One aspartate on this target is ringed by side chains from the starting nanobody, with every CDR loop and even the framework reaching toward it. The target is a phosphomevalonate dehydratase small subunit-like domain-containing protein from Actinomycetota.

Here is the target: MTIDVRPLTPGTATGAPLRLDESLSFWGGFDATTGAIIDVHHPQRGETLTGRVLLMPAGRGSSSGSALLAEALRLGTAPAAIVLGRVDEIIALGAVVGEELYGVGCPVVSVEGELPSVGGFSAAVVRSDPDAGRGELELREG

And here is the nanobody we start from: QVQLQESGGGLVQPGGSLRLSCAASGTSKIILRMGWYRQAPGKERELVASITFGGYPKYAESVEGRFTISRDNVKNTLYLQMNSLKPEDTAMYYCRDIIYNSWGQGTQVTVSS

We number sequentially along each chain, without an antibody scheme, which makes that aspartate Asp131. Around it sit the binder's Arg33, Tyr37, Leu47, Ser50, Arg96 and Ile98. The site also includes a helical stretch of the target, where nonpolar Ala92, Leu93, Val96 and Val97 lie between Glu89 and Glu100, and a strand carrying Arg6 and Leu8.

At each step, a script mutates the working design, meaning the best one so far. All the structures and binding outcomes come from computation, and none has been measured.

## Step 1: Position 32

We begin in CDR1 with Leu32→Met, which is predicted to weaken binding sharply. The leucine rests against the target's Glu89, Ala92 and Leu93, whereas the methionine variant cannot be placed reliably on the target. Both side chains are hydrophobic, so leucine's compact, branched shape may be what matters. We keep the starting design.

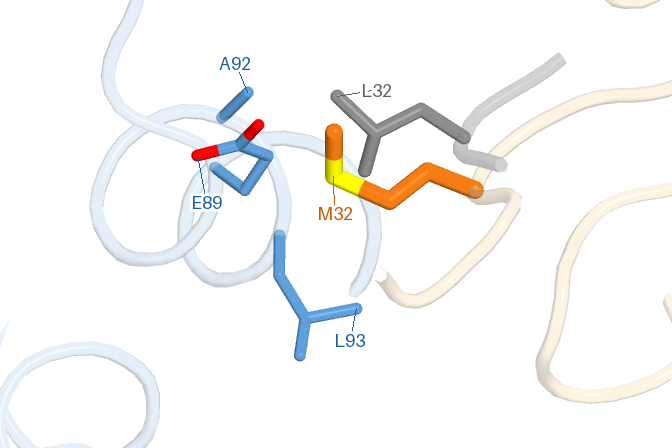
Leu32→Met, with the old side chain in gray, the new one in orange, and the target's Glu89, Ala92 and Leu93 in blue. Dashes in these pictures mark polar contacts in a single prediction; some don't hold up in repeat predictions, and the text doesn't count them.

## Step 2: Positions 30 and 54

Pair Ile30→Thr in CDR1 with Gly54→Arg in CDR2, and predicted binding is again much weaker. Ile30 lies against the target's Glu89 and Leu93, while Gly54 only grazes Glu100. The variant has no trustworthy bound structure, so we cannot tell whether lost hydrophobic surface or added bulk and charge is responsible.

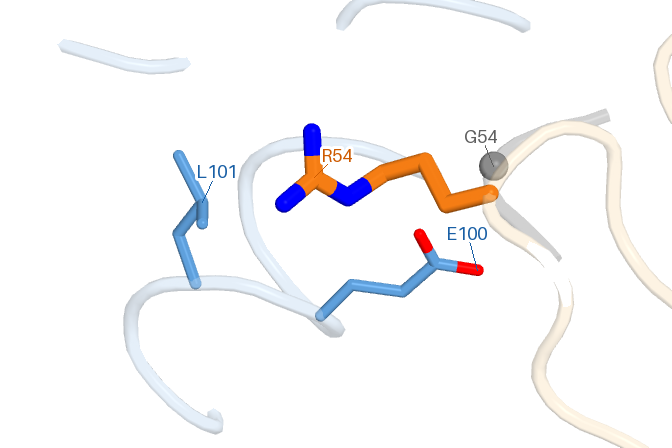
Gly54→Arg beside the target's Glu100 and Leu101.

## Step 3: Position 98

In CDR3, Ile98→Val is predicted to strengthen binding. Isoleucine touches the target's Pro130 and Asp131, and valine, a carbon smaller, touches just the proline. Meanwhile, the binder's Leu32 trades target Glu89 for Val96. Perhaps the trim relieves crowding around Asp131. Val98 joins the working design.

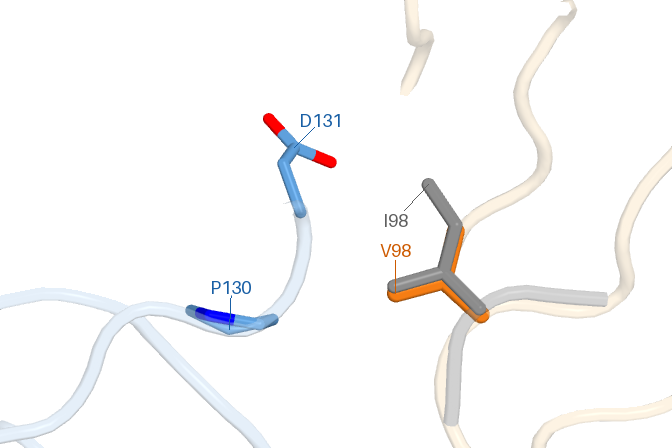
Ile98→Val with the target's Pro130 and Asp131.

## Step 4: Positions 56 and 98

Now Tyr56→Ser in CDR2 comes with the reversal Val98→Ile, and together they are predicted to weaken binding. Serine stays against the target's Glu100 and adds a hydrogen bond to it, while isoleucine returns to Asp131. Undoing the previous gain is a plausible cause, though serine's own effect is unknown. We keep neither.

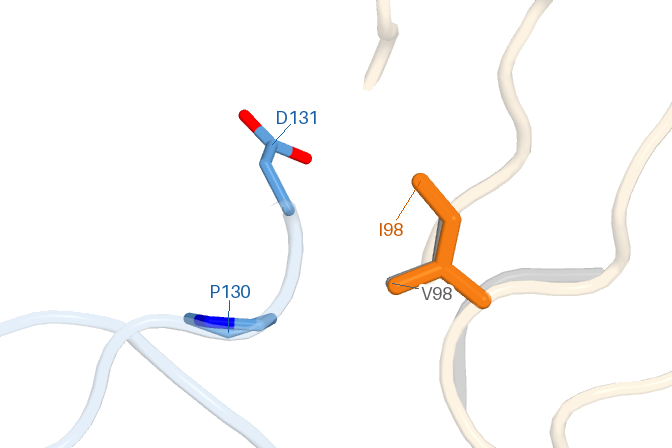
Val98→Ile next to the target's Pro130 and Asp131.

## Step 5: Position 56

What about Tyr56→Ala, by itself? The prediction is stronger binding. Alanine still sits against the target's Glu100, so that contact needs no aromatic ring. A small side chain may fit more easily beside the glutamate, though the contacts alone don't explain the gain. We carry Ala56 forward.

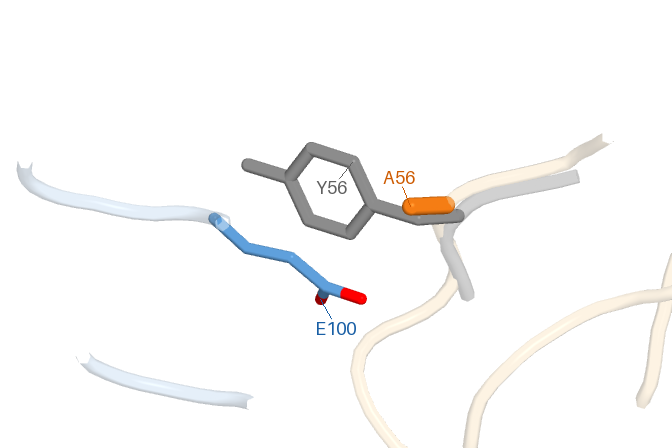
Tyr56→Ala alongside the target's Glu100.

## Step 6: Position 58

Further along CDR2, Lys58→Asn is predicted to strengthen binding. A salt bridge to the target's Asp131 becomes a hydrogen bond, and the binder's Thr52 loses touch with target Val96. Why would giving up a charge pair help? The binder's Arg33 already pairs with this aspartate, so a neutral donor may serve it at a lower cost in shedding water. Asn58 stays.

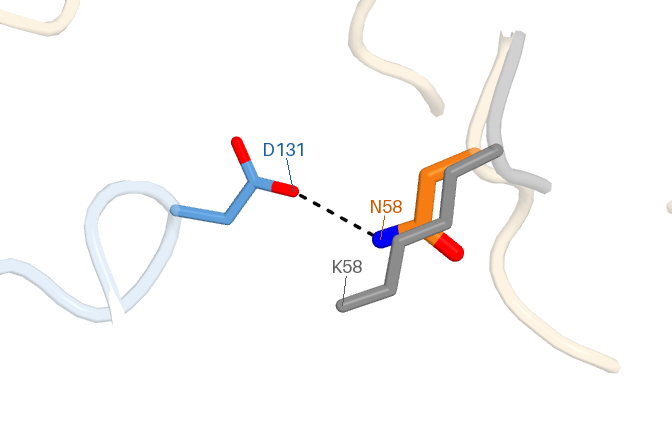
Lys58→Asn and the target's Asp131.

## Step 7: Positions 54 and 100

Combining Gly54→Leu in CDR2 with Tyr100→Arg in CDR3 is predicted to weaken binding. Leucine covers the target's Val96, Val97 and Glu100, a patch that glycine hardly reaches. Arginine replaces tyrosine's hydrogen bond to target Glu89 with a salt bridge. Both look attractive, but the binder's Ile30 comes off Glu89, and this pair alone cannot tell us which mutation is costly. The working design is unchanged.

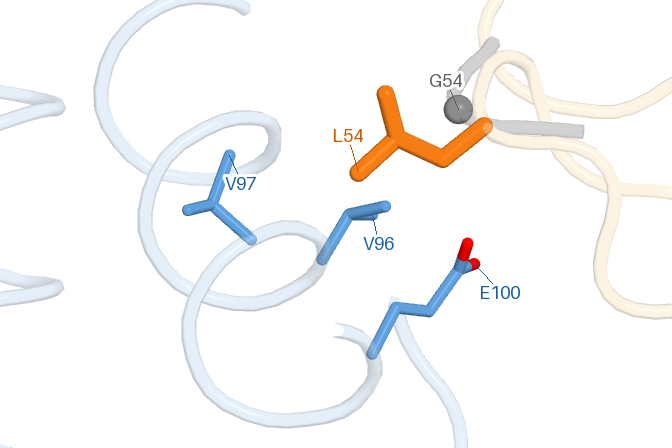
Gly54→Leu with the target's Val96, Val97 and Glu100.

## Step 8: Positions 54 and 57

With Gly54→Leu and Pro57→Thr, both in CDR2, predicted binding stays about the same. Leucine covers the same patch, and position 57 makes no lasting contact as either residue. The binder's Ala56 gains a backbone hydrogen bond to target Glu100, while its Ile30 leaves Glu89 and Leu93. Gains and losses may cancel, and we set the pair aside.

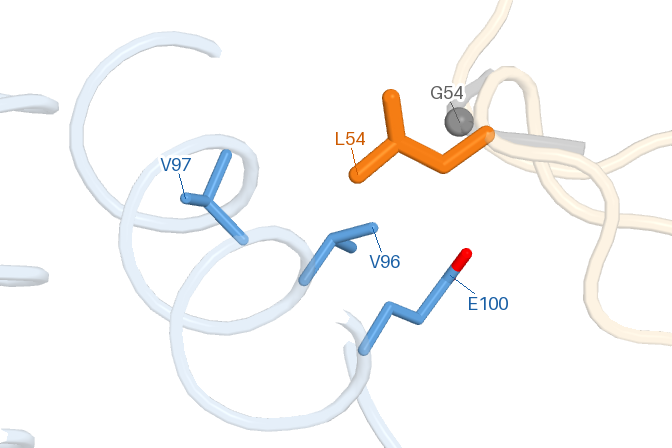
Gly54→Leu in this variant, near the target's Val96, Val97 and Glu100.

## Step 9: Position 101

Asn101→Asp, in CDR3, leaves predicted binding essentially unchanged. Neither side chain engages the target steadily, which probably explains why an extra negative charge is tolerated despite the acidic site. We stay with asparagine.

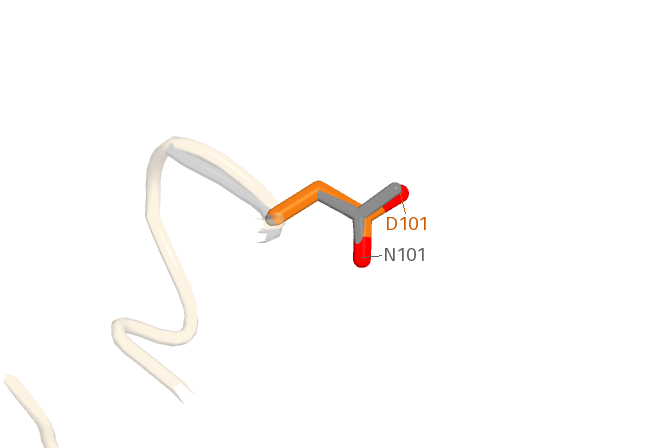
Asn101→Asp, with no target residue near enough to draw.

## Step 10: Position 100

Taken alone, Tyr100→Arg is predicted to weaken binding greatly. Arginine again forms a salt bridge with the target's Glu89, and its backbone hydrogen bonds to target Arg6. Yet the binder's Ile30 loses Glu89 and Leu93, and its Ala56 loses Glu100. Tyrosine may support the surrounding packing in a way that flexible arginine cannot, even with a matching charge. Tyr100 remains.

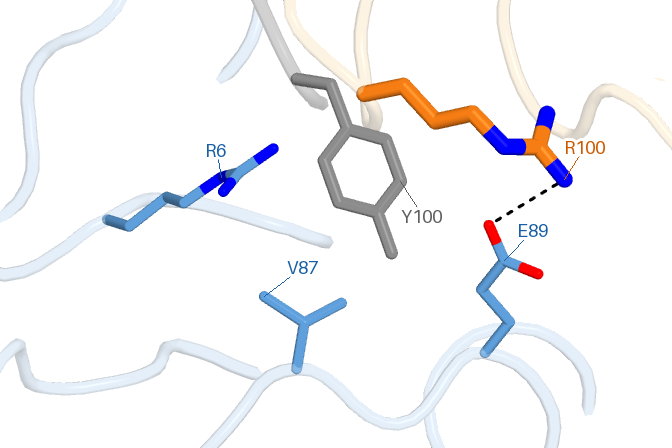
Tyr100→Arg among the target's Arg6, Val87 and Glu89.

## Step 11: Positions 30 and 99

Next come Ile30→Pro in CDR1 and Ile99→Val in CDR3, and predicted binding is far weaker. Valine preserves both the backbone hydrogen bond to the target's Arg6 and the contact with Leu8. Proline, however, gives up target Leu93 and only brushes Glu89. Suspicion falls on the proline, which also constrains the loop, but neither mutation is tested alone. We drop both.

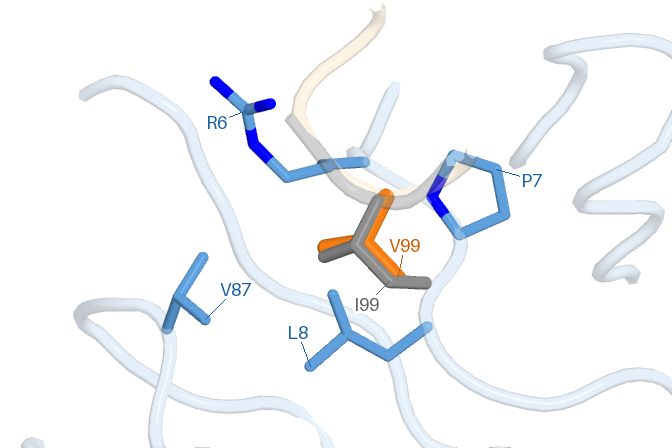
Ile99→Val with the target's Arg6, Pro7, Leu8 and Val87.

## Step 12: Positions 32 and 50

Leu32→Tyr in CDR1, together with Ser50→His in CDR2, is predicted to weaken binding severely. In the working design, leucine meets the target's Glu89, Ala92 and Leu93, and serine hydrogen bonds to Asp131. The variant yields no dependable binding arrangement. Either larger side chain could be crowding the interface, and neither is kept.

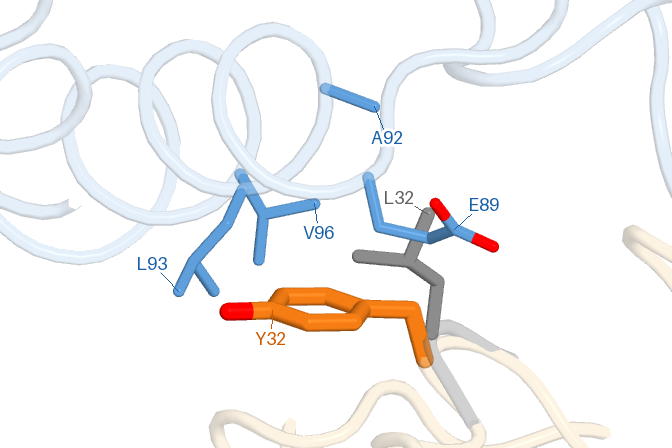
Leu32→Tyr, overlaid on the working design's pose, with the target's Glu89, Ala92, Leu93 and Val96.

## Step 13: Positions 32 and 52

For Leu32→Phe in CDR1 with Thr52→Trp in CDR2, the prediction is weaker binding. Phenylalanine retains leucine's contacts and adds the target's Val96. Tryptophan reaches Leu93 and Val96 but forfeits threonine's hydrogen bond to Glu100. Elsewhere on the binder, Ile30 leaves the helix and Tyr100 loses its hydrogen bond to target Glu89. The rings may be gaining contact at their neighbors' expense, and we move on without them.

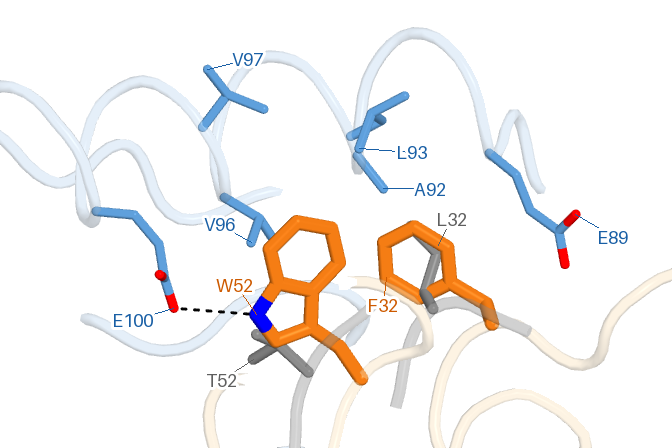
Leu32→Phe and Thr52→Trp along the target's Glu89, Ala92, Leu93, Val96, Val97 and Glu100.

## Step 14: Position 29

Lys29→Ser, in CDR1, makes little difference to predicted binding. Both residues merely skim the target's Glu89 here, and the binder's Leu32 shifts from Glu89 to Val96. The positive charge seems dispensable in this setting, but with nothing gained, Lys29 stays.

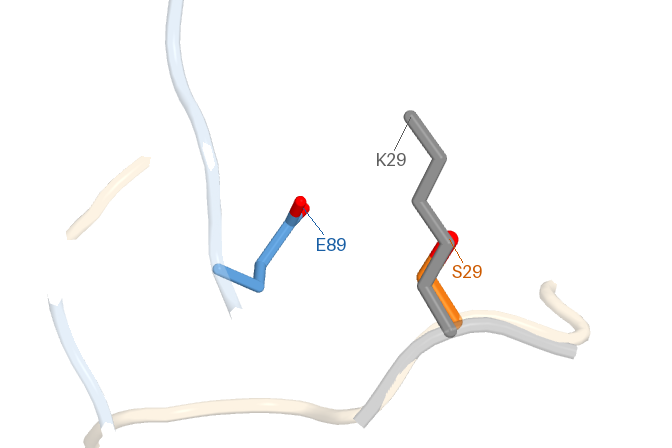
Lys29→Ser near the target's Glu89.

## Step 15: Positions 53 and 54

The neighboring CDR2 mutations Phe53→Ile and Gly54→Leu are predicted to strengthen binding. Position 53 has only glancing contact with the target's Leu93, before and after, while leucine again covers Val96, Val97 and Glu100. Unlike in the earlier Leu54 variants, the binder's Ile30 keeps its contacts. Isoleucine may let the loop accommodate leucine without disturbing CDR1, but the credit belongs to the pair. Both enter the working design.

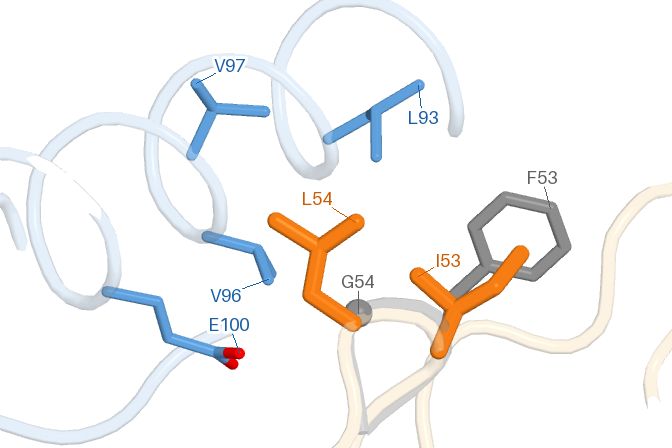
Phe53→Ile and Gly54→Leu with the target's Leu93, Val96, Val97 and Glu100.

## Step 16: Position 58

Asn58→Asp, in CDR2, is predicted to weaken binding by a wide margin. The shape hardly changes, but a hydrogen bond donor to the target's Asp131 becomes a negative charge right beside it. Repulsion is the likely explanation, and the binder's Ile30 also slips off target Leu93. We retain Asn58.

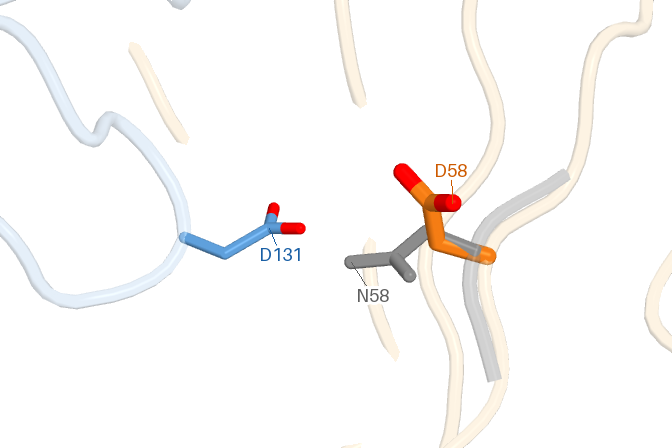
Asn58→Asp beside the target's Asp131.

## Step 17: Position 54

With Leu54→Tyr in CDR2, predicted binding weakens steeply. Tyrosine keeps leucine's contacts and extends to the target's Leu93. But the binder's Ile30 loses Glu89 and Leu93, and its Thr52 no longer rests against Glu100. The ring may be too large to share the helix with those neighbors, so we keep leucine.

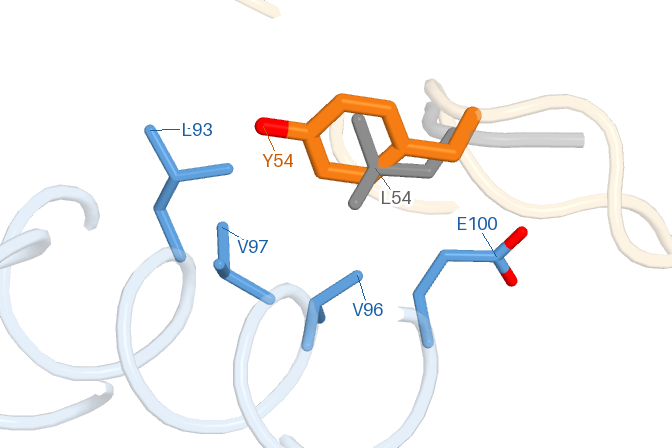
Leu54→Tyr with the target's Leu93, Val96, Val97 and Glu100.

## What this target wants

The best design overall carries Phe53→Ile, Gly54→Leu, Tyr56→Ala, Lys58→Asn and Ile98→Val, and it is predicted to bind far more strongly than the start.

Here is its sequence: QVQLQESGGGLVQPGGSLRLSCAASGTSKIILRMGWYRQAPGKERELVASITILGAPNYAESVEGRFTISRDNVKNTLYLQMNSLKPEDTAMYYCRDVIYNSWGQGTQVTVSS

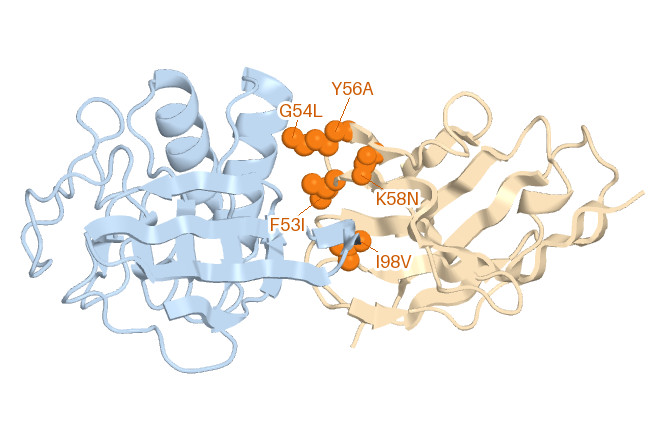
The final complex, with the target in pale blue, the binder in pale orange, and side chains that differ from the start as orange spheres.

So what do the predictions favor? Around the target's Asp131, they favor hydrogen bond donors. The binder's Arg33 supplies the salt bridge, Ser50 and Asn58 add neutral hydrogen bonds, and Tyr37 and Arg96 hold the target's backbone. Beside target Pro130, valine suits binder position 98 better than isoleucine.

Along the helix, they favor branched aliphatic side chains: the binder's Ile30 and Leu32 against Leu93, and its Leu54, accompanied by Ile53, against Val96 and Val97. The flanking glutamates take neutral hydrogen bonds, Glu89 from the binder's Tyr100 and Glu100 from its Thr52 and the backbone of little Ala56. The binder's Lys29 also pairs with Glu89 in the final model, though serine does about as well when tried. At the strand, its Ile99 holds Arg6 through the backbone and leans on Leu8.

The predictions argue against a negative charge at binder position 58, arginine at 100, tyrosine at 54 and replacing Leu32. Be wary, too, of mutations that pull Ile30 off the helix, because no variant that does so improves predicted binding, whatever new contacts it makes.